# Side-chain changes in a minibinder against an XRE family transcriptional regulator

The target, an XRE family transcriptional regulator: MYKEIETPAIAKKRYYFKKGYRQVTIAQKDEVRKNLMSALNITRYTYFSHLLNNGIVDITMSKYEVITHILQKYGVTDIWDIVPEDQKI

The starting 91-residue minibinder: SMLAKLARELREVEREVAARYPEFPDAVEAFKADAREAARELIRRTGGRISRRELRRFMDHLREYAPRHFARVRARARGEPPPSIEELERN

Predicted starting complex, target first:
């Protein structure tokens, strides 16, 4: 329970969907990855992998919703970790 | 000057990868192309305002990703089962 800290060097937050993505089954992973990349308009896996591992600063509502929707179609509900950007760690 | 720093560090990673995986020249060129396009995407999404911290996160990721990608390339070249894409994405 914790501190919801808004440390406002700009009130930025970093959004990680890696834990949701990890829950997708091996059989479905290629399809989910392609759907996520297409919906985010990402053509190169290297950039998708960067977002997956390092998170997204101040994600737009539309991107948040599309990632959530895609992962929910595959039965994943516990998708996001959200941390204040100024609290690196 | 931030673009100059990004370009310089990107060339360093590209040289490291080429030196480390000379047996896979096509995969090295594909990695370089992917890294360059990812860098363009980073610039576009940040509006060219990339902090030192964001640049370091991006460059650290490229260095961590490369050996895992090439482990899959190497396994395929040997006819062995590659590490799953899931392993790449868990890191």
């Amino acid at each position: 329970m914790y501190k919801e800290i808004e440390t406002p060097a700009i009130a930025k937050k970093r959004y990680y969907f890696k834990k949701g993505y990890r829950q997708v089954t091996i059989a479905q992973k290629d399809e989910v990855r392609k759907n996520l990349m297409s919906a985010l308009n990402i053509t190169r896996y290297t950039y998708f992998s960067h977002l997956l591992n390092n998170g997204i600063v101040d994600i737009t509502m539309s991107k948040y919703e599309v990632i959530t929707h895609i992962l929910q179609k595959y039965g994943v509900t516990d998708i996001w970790d959200i941390v204040p950007e100024d609290q690196k760690i | 000057s931030m673009l100059a720093k990004l370009a310089r560090e990107l060339r360093e990673v590209e040289r490291e990868v080429a030196a480390r995986y000379p047996e896979f020249p096509d995969a090295v060129e594909a990695f370089k192309a992917d890294a360059r396009e990812a860098a363009r995407e980073l610039i576009r999404r940040t509006g060219g305002r990339i902090s030192r911290r964001e640049l370091r996160r991006f460059m650290d990721h490229l260095r961590e990703y490369a050996p895992r990608h090439f482990a899959r390339v190497r396994a395929r070249a040997r006819g062995e089962p590659p590490p799953s894409i899931e392993e790449l994405e868990r890191n």

The binder's helix 2 lies against target R44, T46 and Y47. Its helix 3 covers target Y45, S49 and H50 and reaches R14, while its C-terminal loop meets target Y45 and K29.

Nothing here is measured in a lab: both structures and outcomes are computed predictions. Each variant is built on and compared with the template, the best design so far.

## E41Y and E54M

Binder E41, in helix 2, rests against target Y47, and E54, in helix 3, forms a salt bridge with target R14. In the prediction, E41Y with E54M appears detrimental to binding. No reliable pose emerges, but losing two carboxylates near target arginines may be the cost.

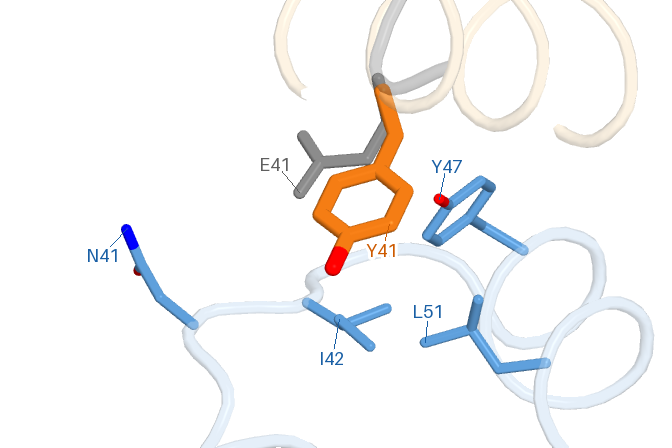
E41Y overlaid on the template's pose, with the old side chain gray, the new one orange, and target residues, including I42 and Y47, blue. The close-ups each come from a single predicted structure, whose polar contacts are dashed; the text follows the consensus of the predictions, so the two can differ.

## E54W, E86W and E89F

Aromatic rings replace three binder glutamates: E54, paired with target R14; loop residue E86, against target K29; and E89, hydrogen-bonded to target Y45. For binding, the combination is predicted to be harmful. The binder cannot be placed with confidence, leaving the cause unclear.

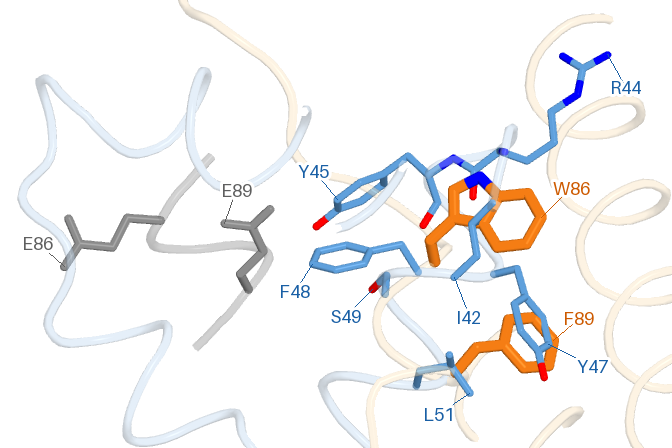
E89F and E86W overlaid on the template's pose, with target Y45, F48 and S49.

## R53T, E89I and R90T

Binder R53, in helix 3, grazes target E85 and D86. In the loop, E89 bonds to target Y45, and R90 brushes target K18 and R22. This variant is a large predicted improvement and becomes the template.

Binder I89 nestles among target Y21, R33, Y45, F48 and S49, its backbone bonding to S49 and N53, while both threonines make only glancing contact. Nonpolar packing against aromatic rings may help, though no change is tested alone.

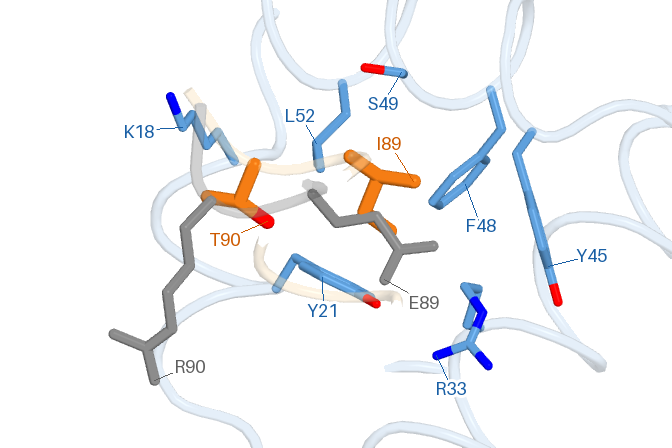
E89I and R90T with target Y21, Y45 and F48.

## R45K, F58Y and E86R

Binder R45, in helix 2, leans on target Y47, and F58, in helix 3, on target H50. E86 now forms a salt bridge with target R33. With these changes, binding is expected to weaken sharply. No dependable pose results; R86 might repel target R33, or the hydroxyl at 58 might fit poorly.

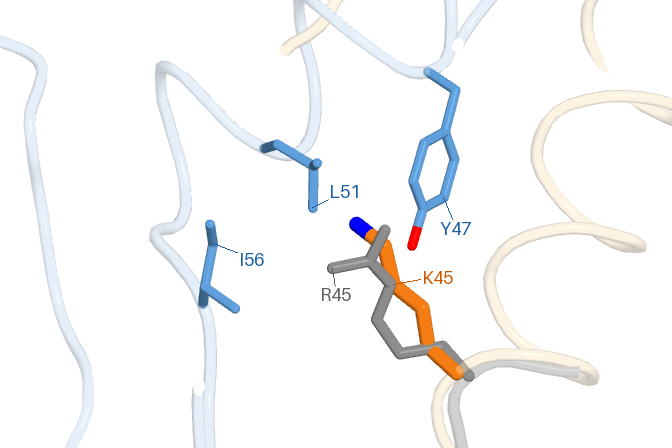
R45K overlaid on the template's pose, with target Y47 and L51.

## R45G and I89R

These changes remove the binder side chain at 45, beside target Y47, and replace the isoleucine among the target's aromatic rings. The variant outperforms the template in predicted binding and takes its place.

Both new residues make little contact, but binder E41 gains packing against target I42 and hydrogen bonds to T43. Glycine may give helix 2 room to settle there.

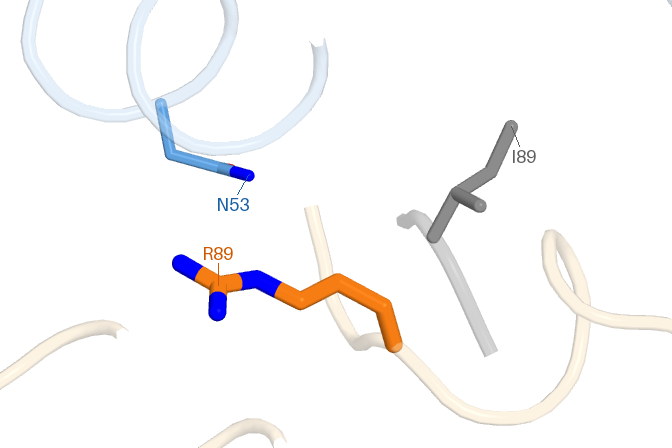
I89R with target N53.

## A35I and E87M

Neither binder A35, in helix 2, nor E87, in the loop, touches the target steadily. A35I with E87M appears beneficial to modelled binding, and both are carried forward.

Binder I35 only skims target T46. The M87 backbone bonds to target Y45 and N53, and neighbouring L88 gains packing against target K18 and Y21, suggesting a better-seated loop.

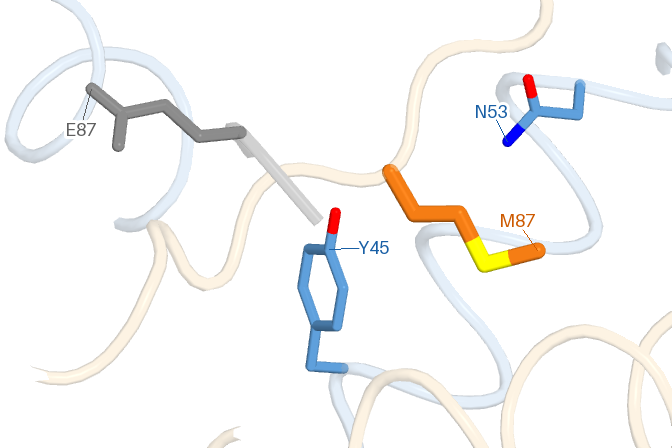
E87M with target Y45 and N53.

## R57T, F58L and I85W

Binder R57, in helix 3, contacts target R14, Y16 and N54; F58 meets target H50; and loop residue I85 holds target Y45. For predicted binding, these changes are very harmful.

T57 keeps only target N54, L58 still meets target H50, and W85 has no steady partner. Thinner contact along both helix and loop probably contributes.

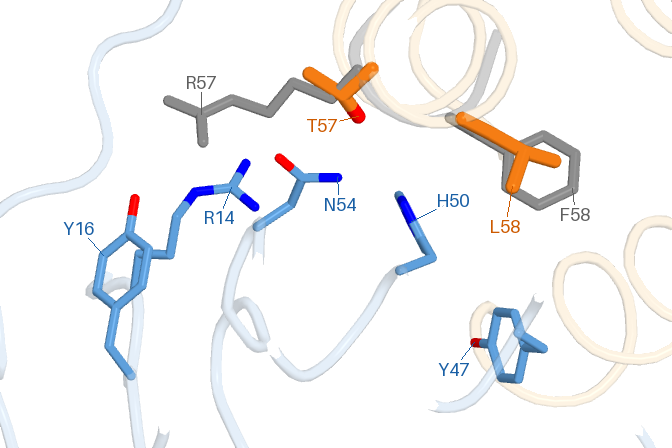
R57T and F58L with target R14, Y16, H50 and N54.

## E41R and L42F

Binder E41 hydrogen-bonds to target T43 and the R44 backbone, while its neighbour L42 touches target Y47. E41R with L42F is a large predicted regression, with no trustworthy pose. Arginine cannot accept hydrogen bonds as glutamate does, and phenylalanine may crowd the tyrosine.

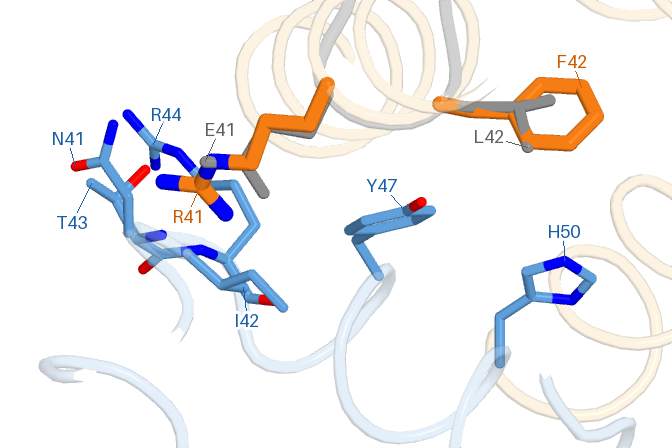
E41R and L42F overlaid on the template's pose, with target T43, R44 and Y47.

## F58S and I85V

Smaller residues replace binder F58, against target H50, and I85, against target Y45. When both are applied, binding is expected to weaken greatly.

S58 hydrogen-bonds to target H50, but V85 loses steady contact and binder H61 loses its bonds to the target backbone. A new polar bond seems a poor exchange for the lost packing.

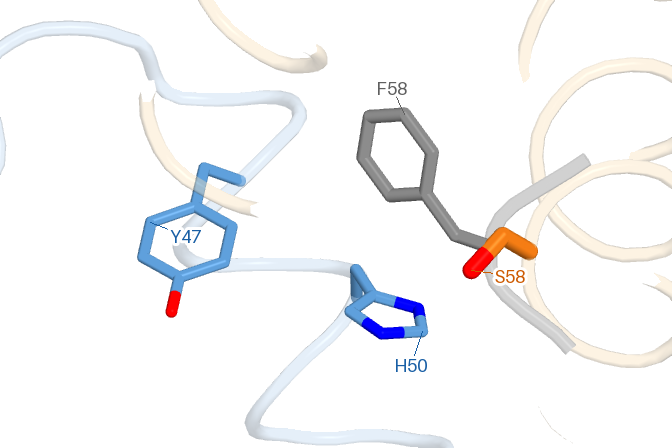
F58S with target Y47 and H50.

## M87W and N91W

Both binder loop residues bond through their backbones, M87 to target Y45 and N53, and N91 to target K18. Carrying two tryptophans here, the binder is predicted to underperform the template.

Neither tryptophan finds a firm contact, and binder L88 lets go of target K18, Y21 and L52. The bulky rings may unseat the loop.

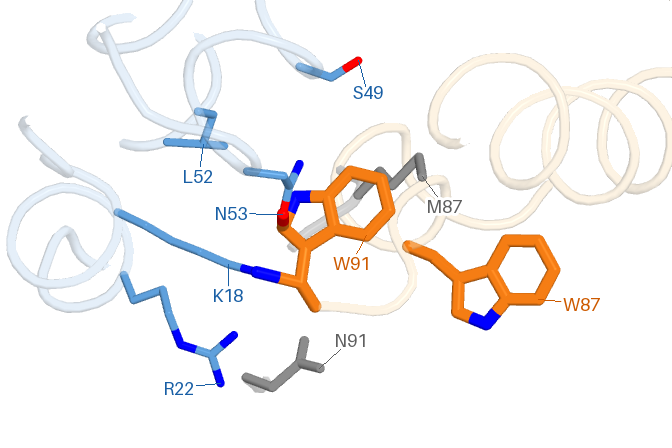
N91W and M87W with target K18, L52 and N53.

## R52W and R89S

Binder R52, in helix 3, touches the target's own I89. Binder R89 bonds to target K18, R22 and N53 through its backbone, and also to N54. R52W with R89S appears inconsequential for predicted binding, so the template stays.

Contacts fade at both positions, while binder Y65 gains a bond to target T46. Neither arginine seems essential.

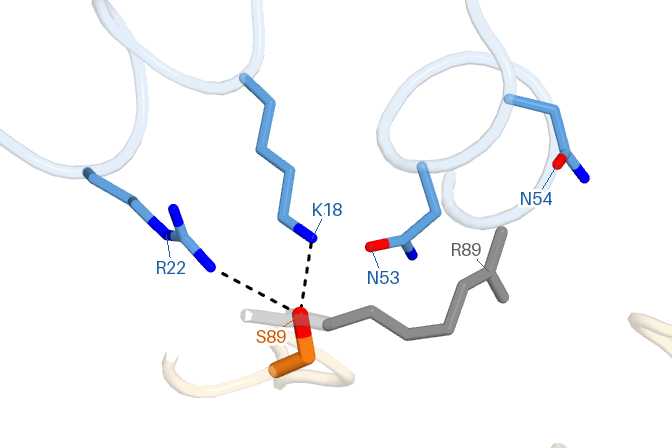
R89S with target K18, R22, N53 and N54.

## E41S and R89Y

Binder E41 grips the target loop around T43, and R89 lies against target N53. For binding, E41S with R89Y is predicted to be very harmful. The pose is uncertain, but serine may be too short to make glutamate's bonds.

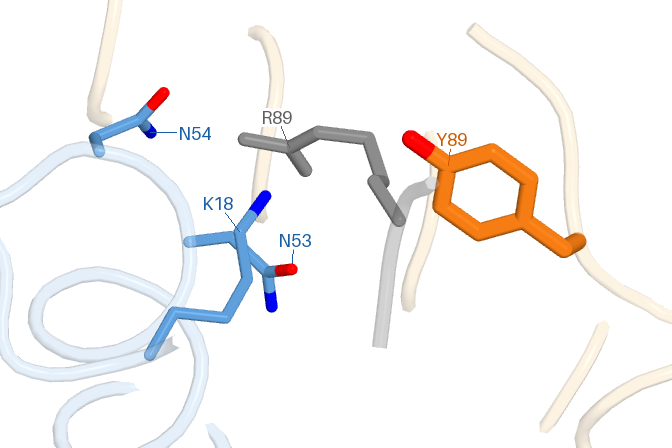
R89Y overlaid on the template's pose, with target K18, N53 and N54.

## F58N and E86Y

Binder F58 covers target H50, while E86 bonds to target Y21 and pairs with R33. F58N with E86Y is a steep regression in computed binding.

The binder adopts a different pose, with N58 at target T25 and I26, and Y86 at target K73. This suggests that the original placement depends on one or both old residues.

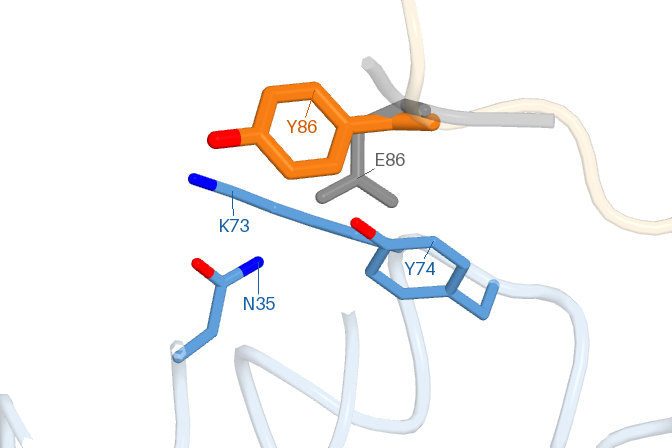
E86Y with target N35, K73 and Y74.

## R44A, R52E and R89I

The binder's R44, in helix 2, grazes target N41; R52 touches target I89; and R89 lies against target N53. With all three replaced, binding is expected to persist about unchanged, and the template is kept.

A44 and E52 have no steady partners. Binder I89 packs against target Y45, F48 and S49, but binder R57, H61 and I85 lose hydrogen bonds, so gains and losses may cancel.

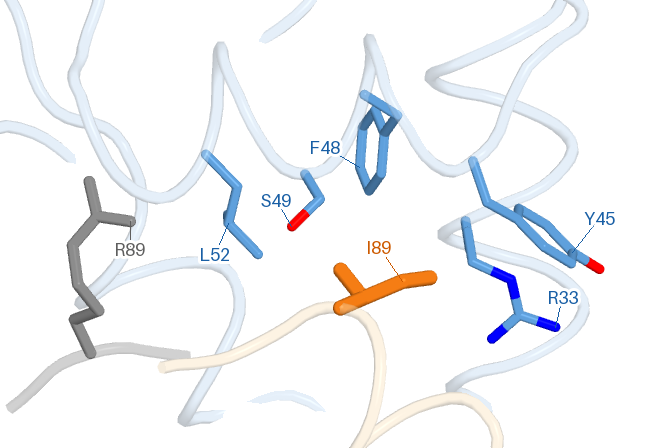
R89I with target Y45, F48 and S49.

## D34W and L42N

In helix 2, binder D34 forms a salt bridge with target R44 and bonds to T46, while L42 rests on target Y47. The binder carrying D34W and L42N falls far below the template in predicted binding. It has no convincing pose; losing the charge pair, the nonpolar packing or both could be responsible.

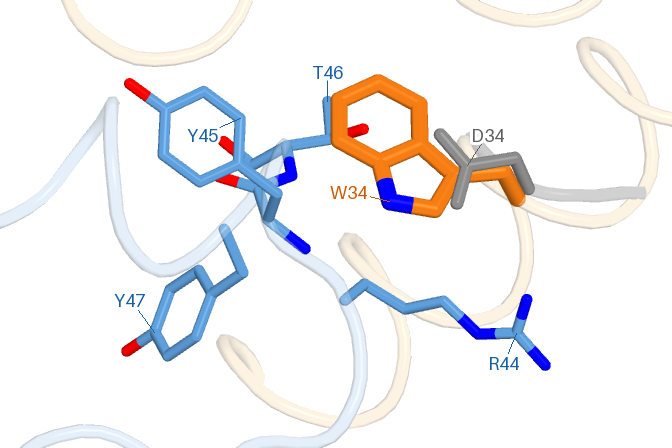
D34W overlaid on the template's pose, with target R44 and T46.

## H61F and R89I

Binder H61, in helix 3, hydrogen-bonds to target T46, S49 and H50, and R89 contacts target N53 and N54. H61F with R89I appears inconsequential for modelled binding and is not carried forward.

F61 packs against the residues histidine bonded to, and binder I89 again meets target Y45, F48 and S49. Packing may compensate for the lost hydrogen bonds.

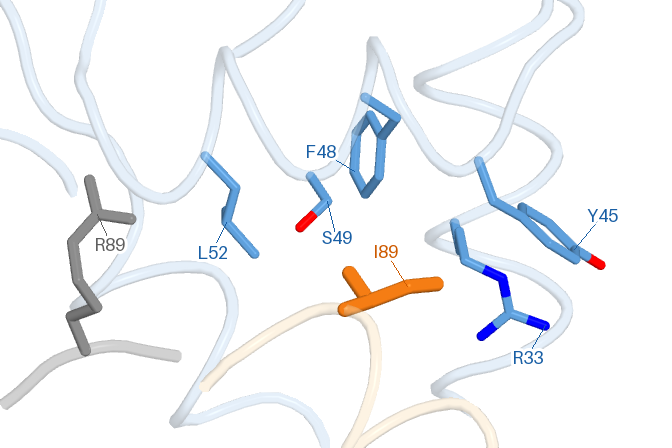
R89I with target R33, Y45, F48 and S49.

## E41V and Y65Q

Binder E41 bonds to target T43 and R44, and Y65, in helix 3, lies on target Y45 and T46. For predicted binding, E41V with Y65Q is very harmful. No reliable pose is found. Valine's side chain cannot hydrogen-bond and glutamine lacks a ring, so either loss could matter.

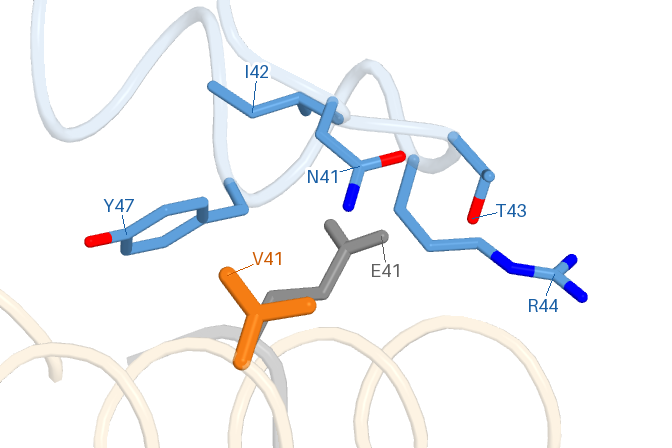
E41V overlaid on the template's pose, with target T43, R44 and Y47.

## What this target wants from a binder

The best design carries A35I, R45G, R53T, E87M, E89R and R90T, and is predicted to bind far better than the start.

Its sequence: SMLAKLARELREVEREVAARYPEFPDAVEAFKADIREAARELIRGTGGRISRTELRRFMDHLREYAPRHFARVRARARGEPPPSIEMLRTN

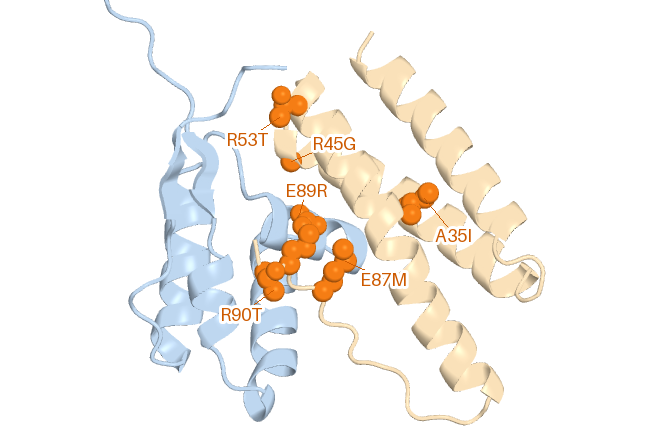
The final complex, with the target pale blue, the binder pale orange and side chains that differ from the start as orange spheres.

Because every variant combines changes, preferences at single positions are inferences. On binder helix 2, the predictions favor carboxylates at 34 and 41, facing target T43, R44 and T46, with leucine at 42 against target Y47 and perhaps a small residue at 45. On helix 3, they favor E54 paired with target R14, R57 reaching target Y16 and N54, F58 on target H50, and Y65 on target Y45. Every variant that replaces binder E41 or F58 fares worse.

In the binder's loop, the predictions favor isoleucine at 85, glutamate at 86 beside target R33, L88 packed against target Y21, and a backbone free to bond to target Y45 and N53. Binder positions 44, 52 and 89 look more permissive, and 61 seems to accept histidine or phenylalanine. The predictions argue against tryptophan in the loop and against trading the interface carboxylates at 34, 41, 54 and 86 for neutral or positive side chains.